Engineer: How does an antibody grip a site made mostly of loop, where charged arginines alternate with greasy side chains and backbone groups need partners? That is the problem posed by this flavin reductase from Actinoplanes.

The target sequence is: MLQPRTEHRYVRPSWNCLRCGDPWPCARARADLVEQFDPADIPLTAYLSAALFEALNDHVVRSLPVPSDLHDRILGWVRDHQP

The starting Fv is: VH: QVQLPESGPRLVKPSETLSLTCSVSGESIISDYLYWTWIRQHPGKGLEWIGNIHYSGTTHYSPSLKTRLTISIDTSKNQFYLRLNSATAADTAVYYCARAHQLEDSDGNPYLTIDVWGQGTTVTVSS VL: DIVMTQSPLSLPVTPGEPASISCRSSQSLLTSSGVSDLDWYLQKPGQSPQLLIYLESLRASGVPDRFSGSGSGTYFTLKISRVEAEDVGVYYCMQYLNNIGTFGQGTKVEIK

Predicted complex (target, then binder):
Amino acid sequence: MLQPRTEHRYVRPSWNCLRCGDPWPCARARADLVEQFDPADIPLTAYLSAALFEALNDHVVRSLPVPSDLHDRILGWVRDHQP
Amino acid sequence: QVQLPESGPRLVKPSETLSLTCSVSGESIISDYLYWTWIRQHPGKGLEWIGNIHYSGTTHYSPSLKTRLTISIDTSKNQFYLRLNSATAADTAVYYCARAHQLEDSDGNPYLTIDVWGQGTTVTVSS
Amino acid sequence: DIVMTQSPLSLPVTPGEPASISCRSSQSLLTSSGVSDLDWYLQKPGQSPQLLIYLESLRASGVPDRFSGSGSGTYFTLKISRVEAEDVGVYYCMQYLNNIGTFGQGTKVEIK
Repeated sequence: MLQPRTEHRYVRPSWNCLRCGDPWPCARARADLVEQFDPADIPLTAYLSAALFEALNDHVVRSLPVPSDLHDRILGWVRDHQP
Repeated sequence: QVQLPESGPRLVKPSETLSLTCSVSGESIISDYLYWTWIRQHPGKGLEWIGNIHYSGTTHYSPSLKTRLTISIDTSKNQFYLRLNSATAADTAVYYCARAHQLEDSDGNPYLTIDVWGQGTTVTVSS
Repeated sequence: DIVMTQSPLSLPVTPGEPASISCRSSQSLLTSSGVSDLDWYLQKPGQSPQLLIYLESLRASGVPDRFSGSGSGTYFTLKISRVEAEDVGVYYCMQYLNNIGTFGQGTKVEIK
């Protein structure tokens, strides 16, 4: 998986931000990710879909309940940031 | 609710082996991300990290105690153990078992945090 | 071993005022992600220690936001913005680099 160009990175297995503790991607991570990704190259939605899959798998492997907001926090926010 | 009661003899004679048991309740001791930990506190002094064990059997020991120290685990009993050979009066302390939780960042760096502590048990090493 | 040195060792406080505790490591605790594996624990009188801060600055569950942590790889600070009577006890910093943990000596916080 591509390394995000942000200091606000996730920690496994919770997928919370290691810098601020908020659910990842936090506000700073979202801003940095929007700047990192060029739609003509690798779409941000493709990257975040892969991250969502990894986050789901991390919860399954540890037999943890999947957070009900996981799709919205990782992928769903992108709708609000597109022109 | 995870609980980590410590048990074992409260009085140990010099030169004998100090042995303690931590009984893990409320969760399985088998976990890839958990390190089962021993910590002690001498009378009127601060905390001293002793060592830890992963359920796979991997151990890490404080260098100052390593030559006398064995930490072991019995997954069928959900327990882990402390053995400290050749006890001296300097080993008199409150002994805590504890749960350390490993986190991993996107670069693969590990971080270890003690998030559950036992109530502690006092062991006196005296003639 | 990595040596952790706390200052001050004794800190008398007045309720309602700020307090600050520092911790210095004998070597850098930074990872490639720019965060240190530096934790703060509080041991209240007659109790087992409890986690306050992990990863240098993240508050543990249930810890009030008057507690904050910061650091620079070798120098770390725990701040209490307004001390309350329940905050008395001994505060410890701890590091866990290279699979060997070490605690600072502790800072005793008490009401003057």

Analyst: All structures and binding outcomes here are computed, not measured. HC and LC mark the antibody's heavy and light chains, each numbered sequentially, and unprefixed residues are the target's. At the start, the HC CDR3 loop runs along Arg9 to Arg12, while the LC meets Leu18 to Cys20. Each candidate is compared with the template, the best design so far.

Engineer: How does LC Leu58→Tyr compare with the template?

Analyst: Its predicted affinity falls far short. LC Leu58, in CDR2, rests against Leu18 and Cys20. The candidate has no reliable pose, but a large aromatic ring may not fit there.

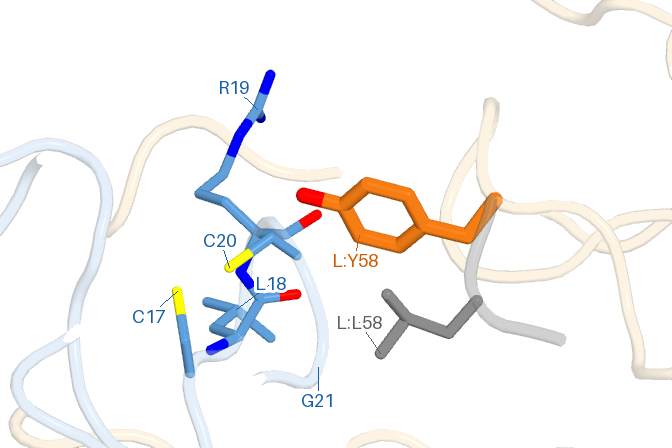
LC Leu58→Tyr beside Leu18 and Cys20, with the old side chain gray, the new one orange and target residues blue. Dashes in these pictures mark polar contacts in a single prediction; the description keeps to bonds found in a majority of the models.

Engineer: Is binding preserved, improved or reduced by HC Tyr33→Trp/HC Ser106→Gln/LC Leu55→Tyr?

Analyst: Greatly reduced, in the prediction. In the template, HC Tyr33 lies against Arg62, HC Ser106 hydrogen-bonds through backbone to Gln3 and Tyr10, and LC Leu55 grazes Leu18. All three grow, so crowding is plausible, but no dependable complex emerges to show where.

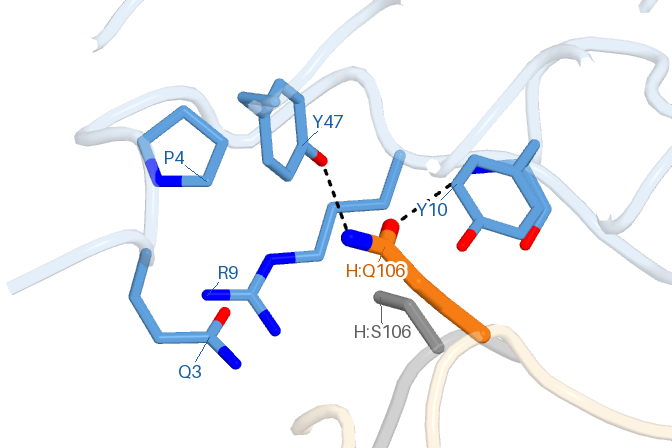
HC Ser106→Gln near Gln3, Arg9 and Tyr10.

Engineer: Does HC Asp105→Glu/HC Ser106→Lys/LC Leu58→Ile leave binding intact?

Analyst: No, predicted binding is badly impaired, and the pose is uncertain. Lysine could bring positive charge near Arg9, while isoleucine reshapes the side chain that meets Leu18 and Cys20. Neither effect is separable from the lengthened acid at HC 105.

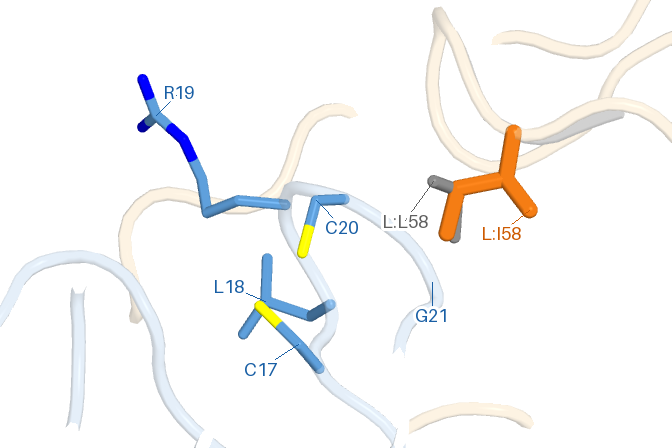
LC Leu58→Ile laid onto the template's pose, near Leu18 and Cys20.

Engineer: Is binding gained or reduced with HC Glu104→Ile?

Analyst: Gained, by prediction, and this becomes the template. The backbone hydrogen bond to Arg12 persists. HC Tyr33 and HC His101 now pack against Pro13, and LC Leu55 settles onto Leu18. Since the new packing lies elsewhere, I infer that the β-branched isoleucine steadies the loop in a useful shape.

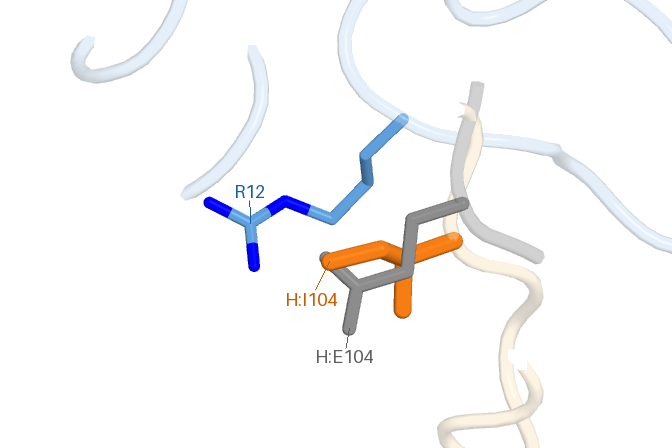
HC Glu104→Ile beside Arg12.

Engineer: How does HC Asp105→Arg measure up?

Analyst: Far below the template in computed affinity, with no trustworthy pose. The aspartate only brushes Tyr10, Val11 and Leu18, so direct contacts explain little. A long cation may be unwelcome on this arginine-rich surface.

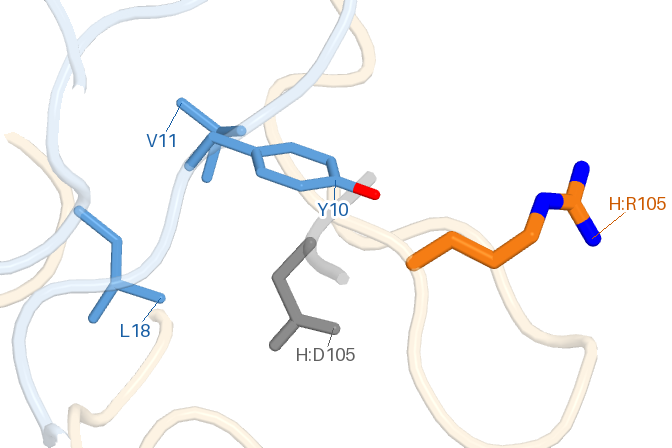
HC Asp105→Arg laid onto the template's pose, near Tyr10, Val11 and Leu18.

Engineer: What happens to binding with HC Tyr33→Phe/HC Ile104→Leu/HC Ser106→Arg?

Analyst: It is predicted to drop sharply, and the placement is unresolved. HC Tyr33, now hydrogen-bonded to Arg12, loses its hydroxyl, HC 104 loses its β-branch, and a cation replaces the serine against Tyr10. Any of these might contribute.

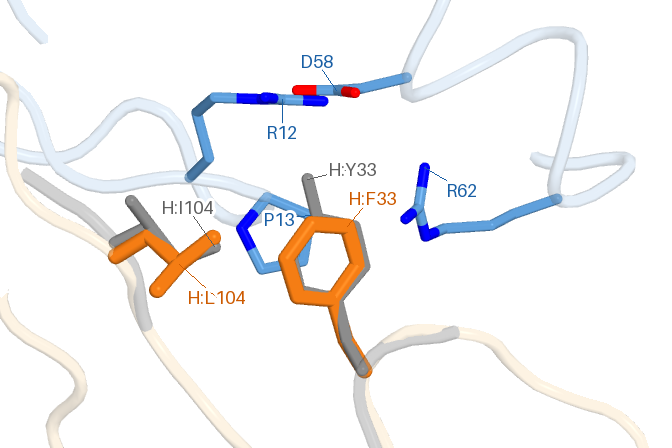
HC Tyr33→Phe/HC Ile104→Leu near Arg12, Pro13 and Arg62.

Engineer: Does binding survive HC Ser31→Lys/LC Leu55→Asp/LC Leu58→Ala?

Analyst: It suffers severely in the model, which finds no convincing pose. HC Ser31 only skims Arg62, but LC Leu55 covers Leu18, and LC Leu58 now lies against Cys20 and Gly21. Charging one leucine and shortening the other probably strips away nonpolar packing.

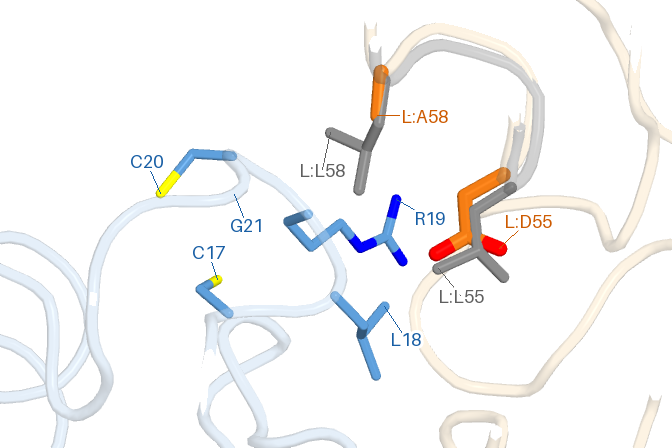
LC Leu55→Asp/LC Leu58→Ala laid onto the template's pose, near Leu18, Cys20 and Gly21.

Engineer: Is LC Ser33→Asp/LC Gly34→Asp/LC Leu55→Thr a gain or a loss?

Analyst: A large predicted loss, without a settled pose. Acids near Arg9 and Arg19 look attractive, but LC Gly34 makes a backbone hydrogen bond to Arg19 that a side chain might disturb. Threonine also offers Leu18 less nonpolar surface.

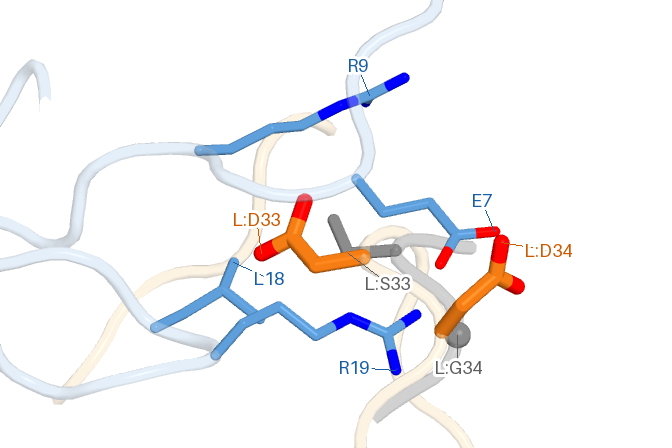
LC Ser33→Asp/LC Gly34→Asp laid onto the template's pose, near Arg9, Leu18 and Arg19.

Engineer: How does LC Leu58→Met compare?

Analyst: It falls short in predicted affinity. Methionine still touches Cys20 and Gly21, so the contacts don't explain the decline. Perhaps compact leucine fits better than a flexible chain.

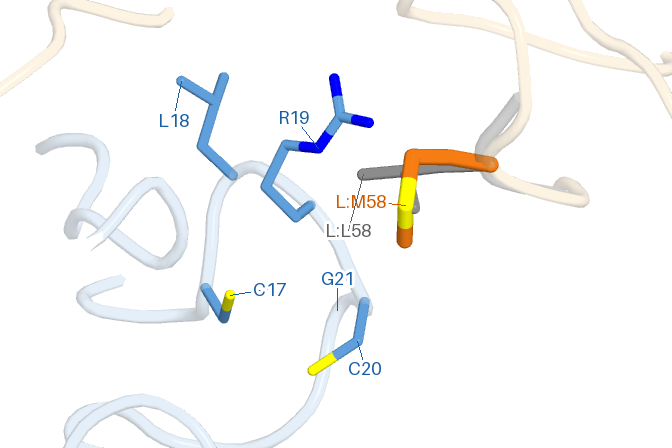
LC Leu58→Met beside Cys20 and Gly21.

Engineer: Is binding kept, raised or lowered by HC Leu103→Val/HC Ser106→Lys/LC Gly34→Met?

Analyst: The prediction is much lower, with no clear docking. The changes shorten the side chain against Val11, put lysine near Arg9, and add bulk where glycine bonds to Arg19. Their effects can't be separated.

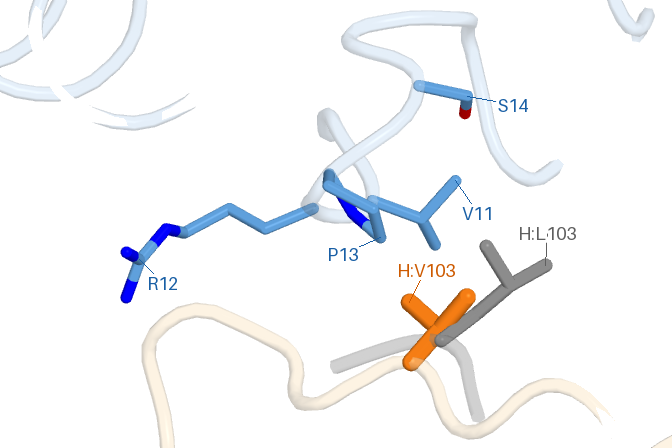
HC Leu103→Val laid onto the template's pose, near Val11 to Ser14.

Engineer: Does LC Ser33→Ala leave binding intact?

Analyst: Yes, predicted binding is essentially untouched, and the template stays. Both residues make only glancing contact with Arg9, Leu18 and Arg19, so the hydroxyl seems dispensable.

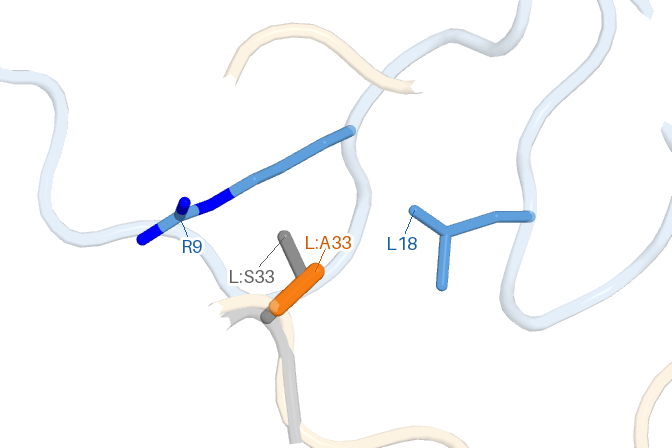
LC Ser33→Ala near Arg9 and Leu18.

Engineer: Is binding gained or reduced with HC Ile104→Gln?

Analyst: Reduced, as modelled. The backbone bond to Arg12 remains, but HC Tyr33 loses its packing on Pro13, and LC Leu58 trades Gly21 for Leu18. Glutamine, like the original glutamate, is long and flexible, which supports the idea that isoleucine helps position the loop.

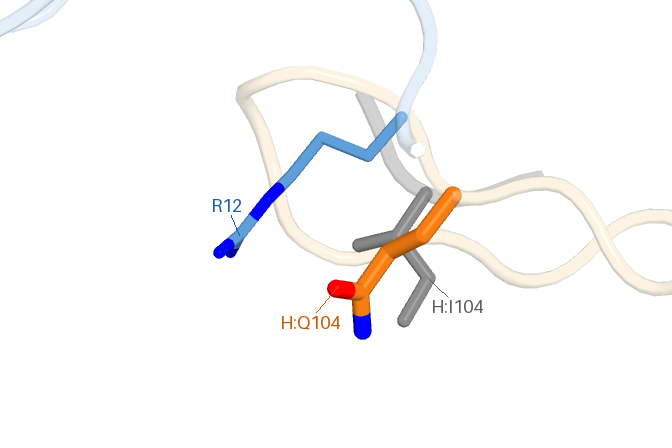
HC Ile104→Gln beside Arg12.

Engineer: Where does HC Tyr33→Leu stand against the template?

Analyst: It matches closely in predicted affinity, without replacing it. Leucine gives up the hydrogen bond to Arg12, keeps Pro13 and reaches Arg62. HC Asp105 and LC Leu58 pick up Leu18 as LC Leu55 lets go. Apparently neither ring nor hydroxyl is essential.

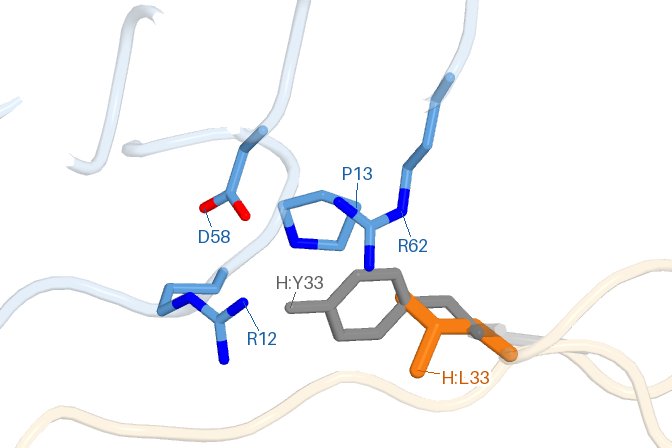
HC Tyr33→Leu near Arg12, Pro13 and Arg62.

Engineer: Is binding preserved, improved or reduced by HC His101→Gln/HC Leu103→Asp/HC Ser106→Thr?

Analyst: Improved, the prediction says, making this the template. Where leucine packed only against Val11, HC Asp103 touches Val11 and Arg12 and hydrogen-bonds to Ser14, including its backbone. HC Thr106 packs against Arg9 and Tyr10, though without serine's backbone bond. HC Gln101 leaves Pro13, and LC Gly34 loses its bond to Arg19. The Ser14 bonds may outweigh these losses, but no candidate isolates the aspartate.

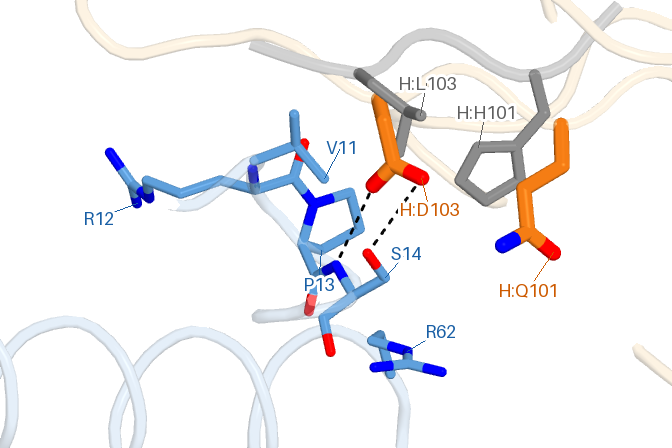
HC His101→Gln/HC Leu103→Asp near Val11, Arg12, Pro13 and Ser14.

Engineer: Does binding hold with HC Ile104→Leu/HC Asp105→Tyr/HC Tyr111→Trp?

Analyst: No, it is expected to weaken greatly, and no pose is credible. HC Tyr111 packs against Leu18, which HC Asp105 also grazes. Enlarging both could crowd that spot, while leucine may alter the loop beside Arg12.

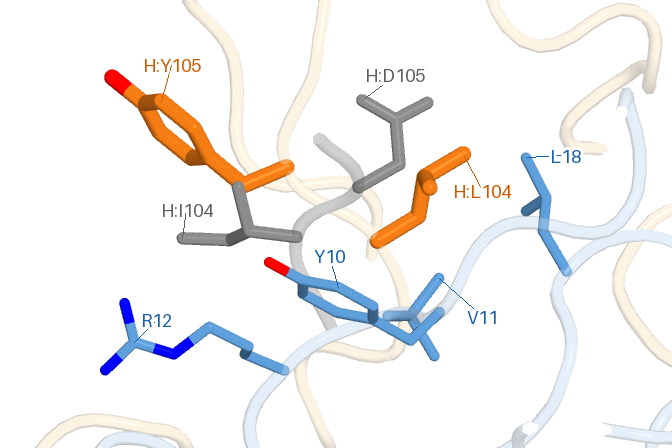
HC Ile104→Leu/HC Asp105→Tyr laid onto the template's pose, near Tyr10, Val11, Arg12 and Leu18.

Engineer: Is binding gained or reduced with HC Asp103→Phe/HC Ile104→Leu/HC Tyr111→Val?

Analyst: Heavily reduced, by computation. Phenylalanine keeps only Val11, forfeiting the Ser14 bonds, and valine no longer holds Leu18. HC Leu104 retains the backbone bond and adds packing on Arg12. HC Tyr33 moves from Pro13 to Arg62, which also bonds to the HC Gln102 backbone, and LC Leu58 shifts from Cys20 to Leu18. The new contacts seem a poor trade for those lost.

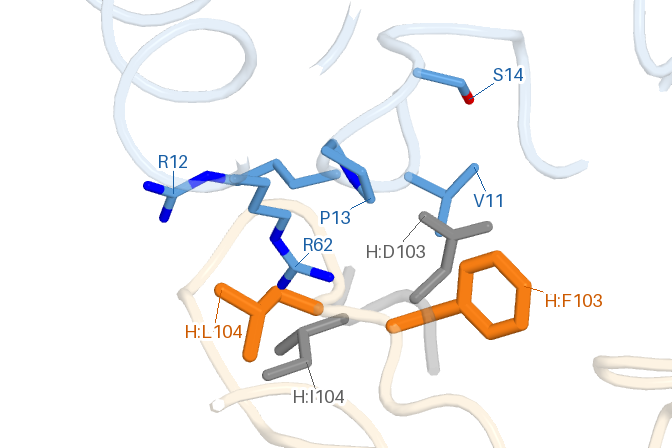
HC Asp103→Phe/HC Ile104→Leu near Val11, Arg12 and Ser14.

Engineer: How does HC Tyr33→Asp/LC Leu58→Lys/LC Leu97→Phe compare?

Analyst: Its predicted binding is far weaker, with no reliable arrangement. Charges replace the side chains covering Pro13, Cys20 and Gly21, which would be costly to bury. LC Leu97 has no consistent target contact, so its part is unclear.

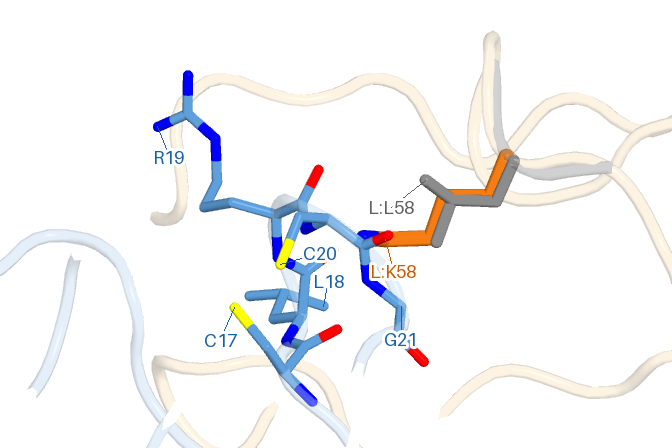
LC Leu58→Lys laid onto the template's pose, near Cys20 and Gly21.

Engineer: Which design comes out best overall?

Analyst: The one carrying HC His101→Gln/HC Leu103→Asp/HC Glu104→Ile/HC Ser106→Thr. It is predicted to bind far better than the start, with moderate confidence in its interface.

Its sequence is: VH: QVQLPESGPRLVKPSETLSLTCSVSGESIISDYLYWTWIRQHPGKGLEWIGNIHYSGTTHYSPSLKTRLTISIDTSKNQFYLRLNSATAADTAVYYCARAQQDIDTDGNPYLTIDVWGQGTTVTVSS VL: DIVMTQSPLSLPVTPGEPASISCRSSQSLLTSSGVSDLDWYLQKPGQSPQLLIYLESLRASGVPDRFSGSGSGTYFTLKISRVEAEDVGVYYCMQYLNNIGTFGQGTKVEIK

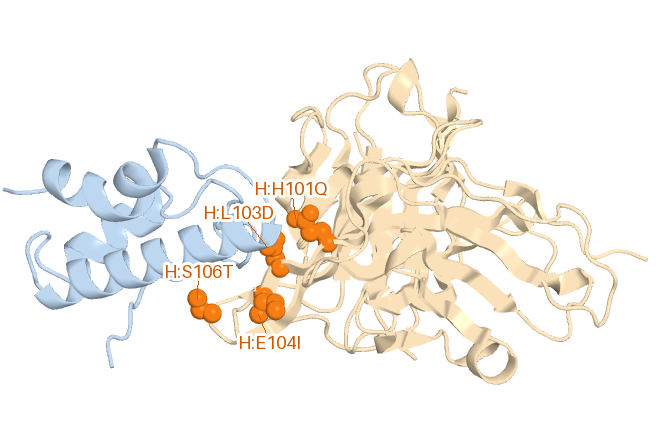
The final complex, with the target pale blue, the binder pale orange and side chains that differ from the start as orange spheres.

Engineer: What does this target want from a binder?

Analyst: The predictions favor an HC CDR3 that follows Arg9 to Ser14. It has Asp103 bonding to the target's Ser14, Ile104 pairing backbones with Arg12, a small Thr106 against Tyr10, and Asp107 in a salt bridge with Arg9. Around it they favor nonpolar packing: tyrosine or leucine at HC 33 on Pro13, HC Tyr111, LC Val35 and LC Leu55 around Leu18, and leucine at LC 58 on Cys20 and Gly21.

They disfavor glutamate or glutamine at HC 104, arginine at HC 105, and tyrosine or methionine at LC 58. Long side chains at HC 106 and charges on the packing positions also look worth avoiding, though that evidence comes only from combined changes.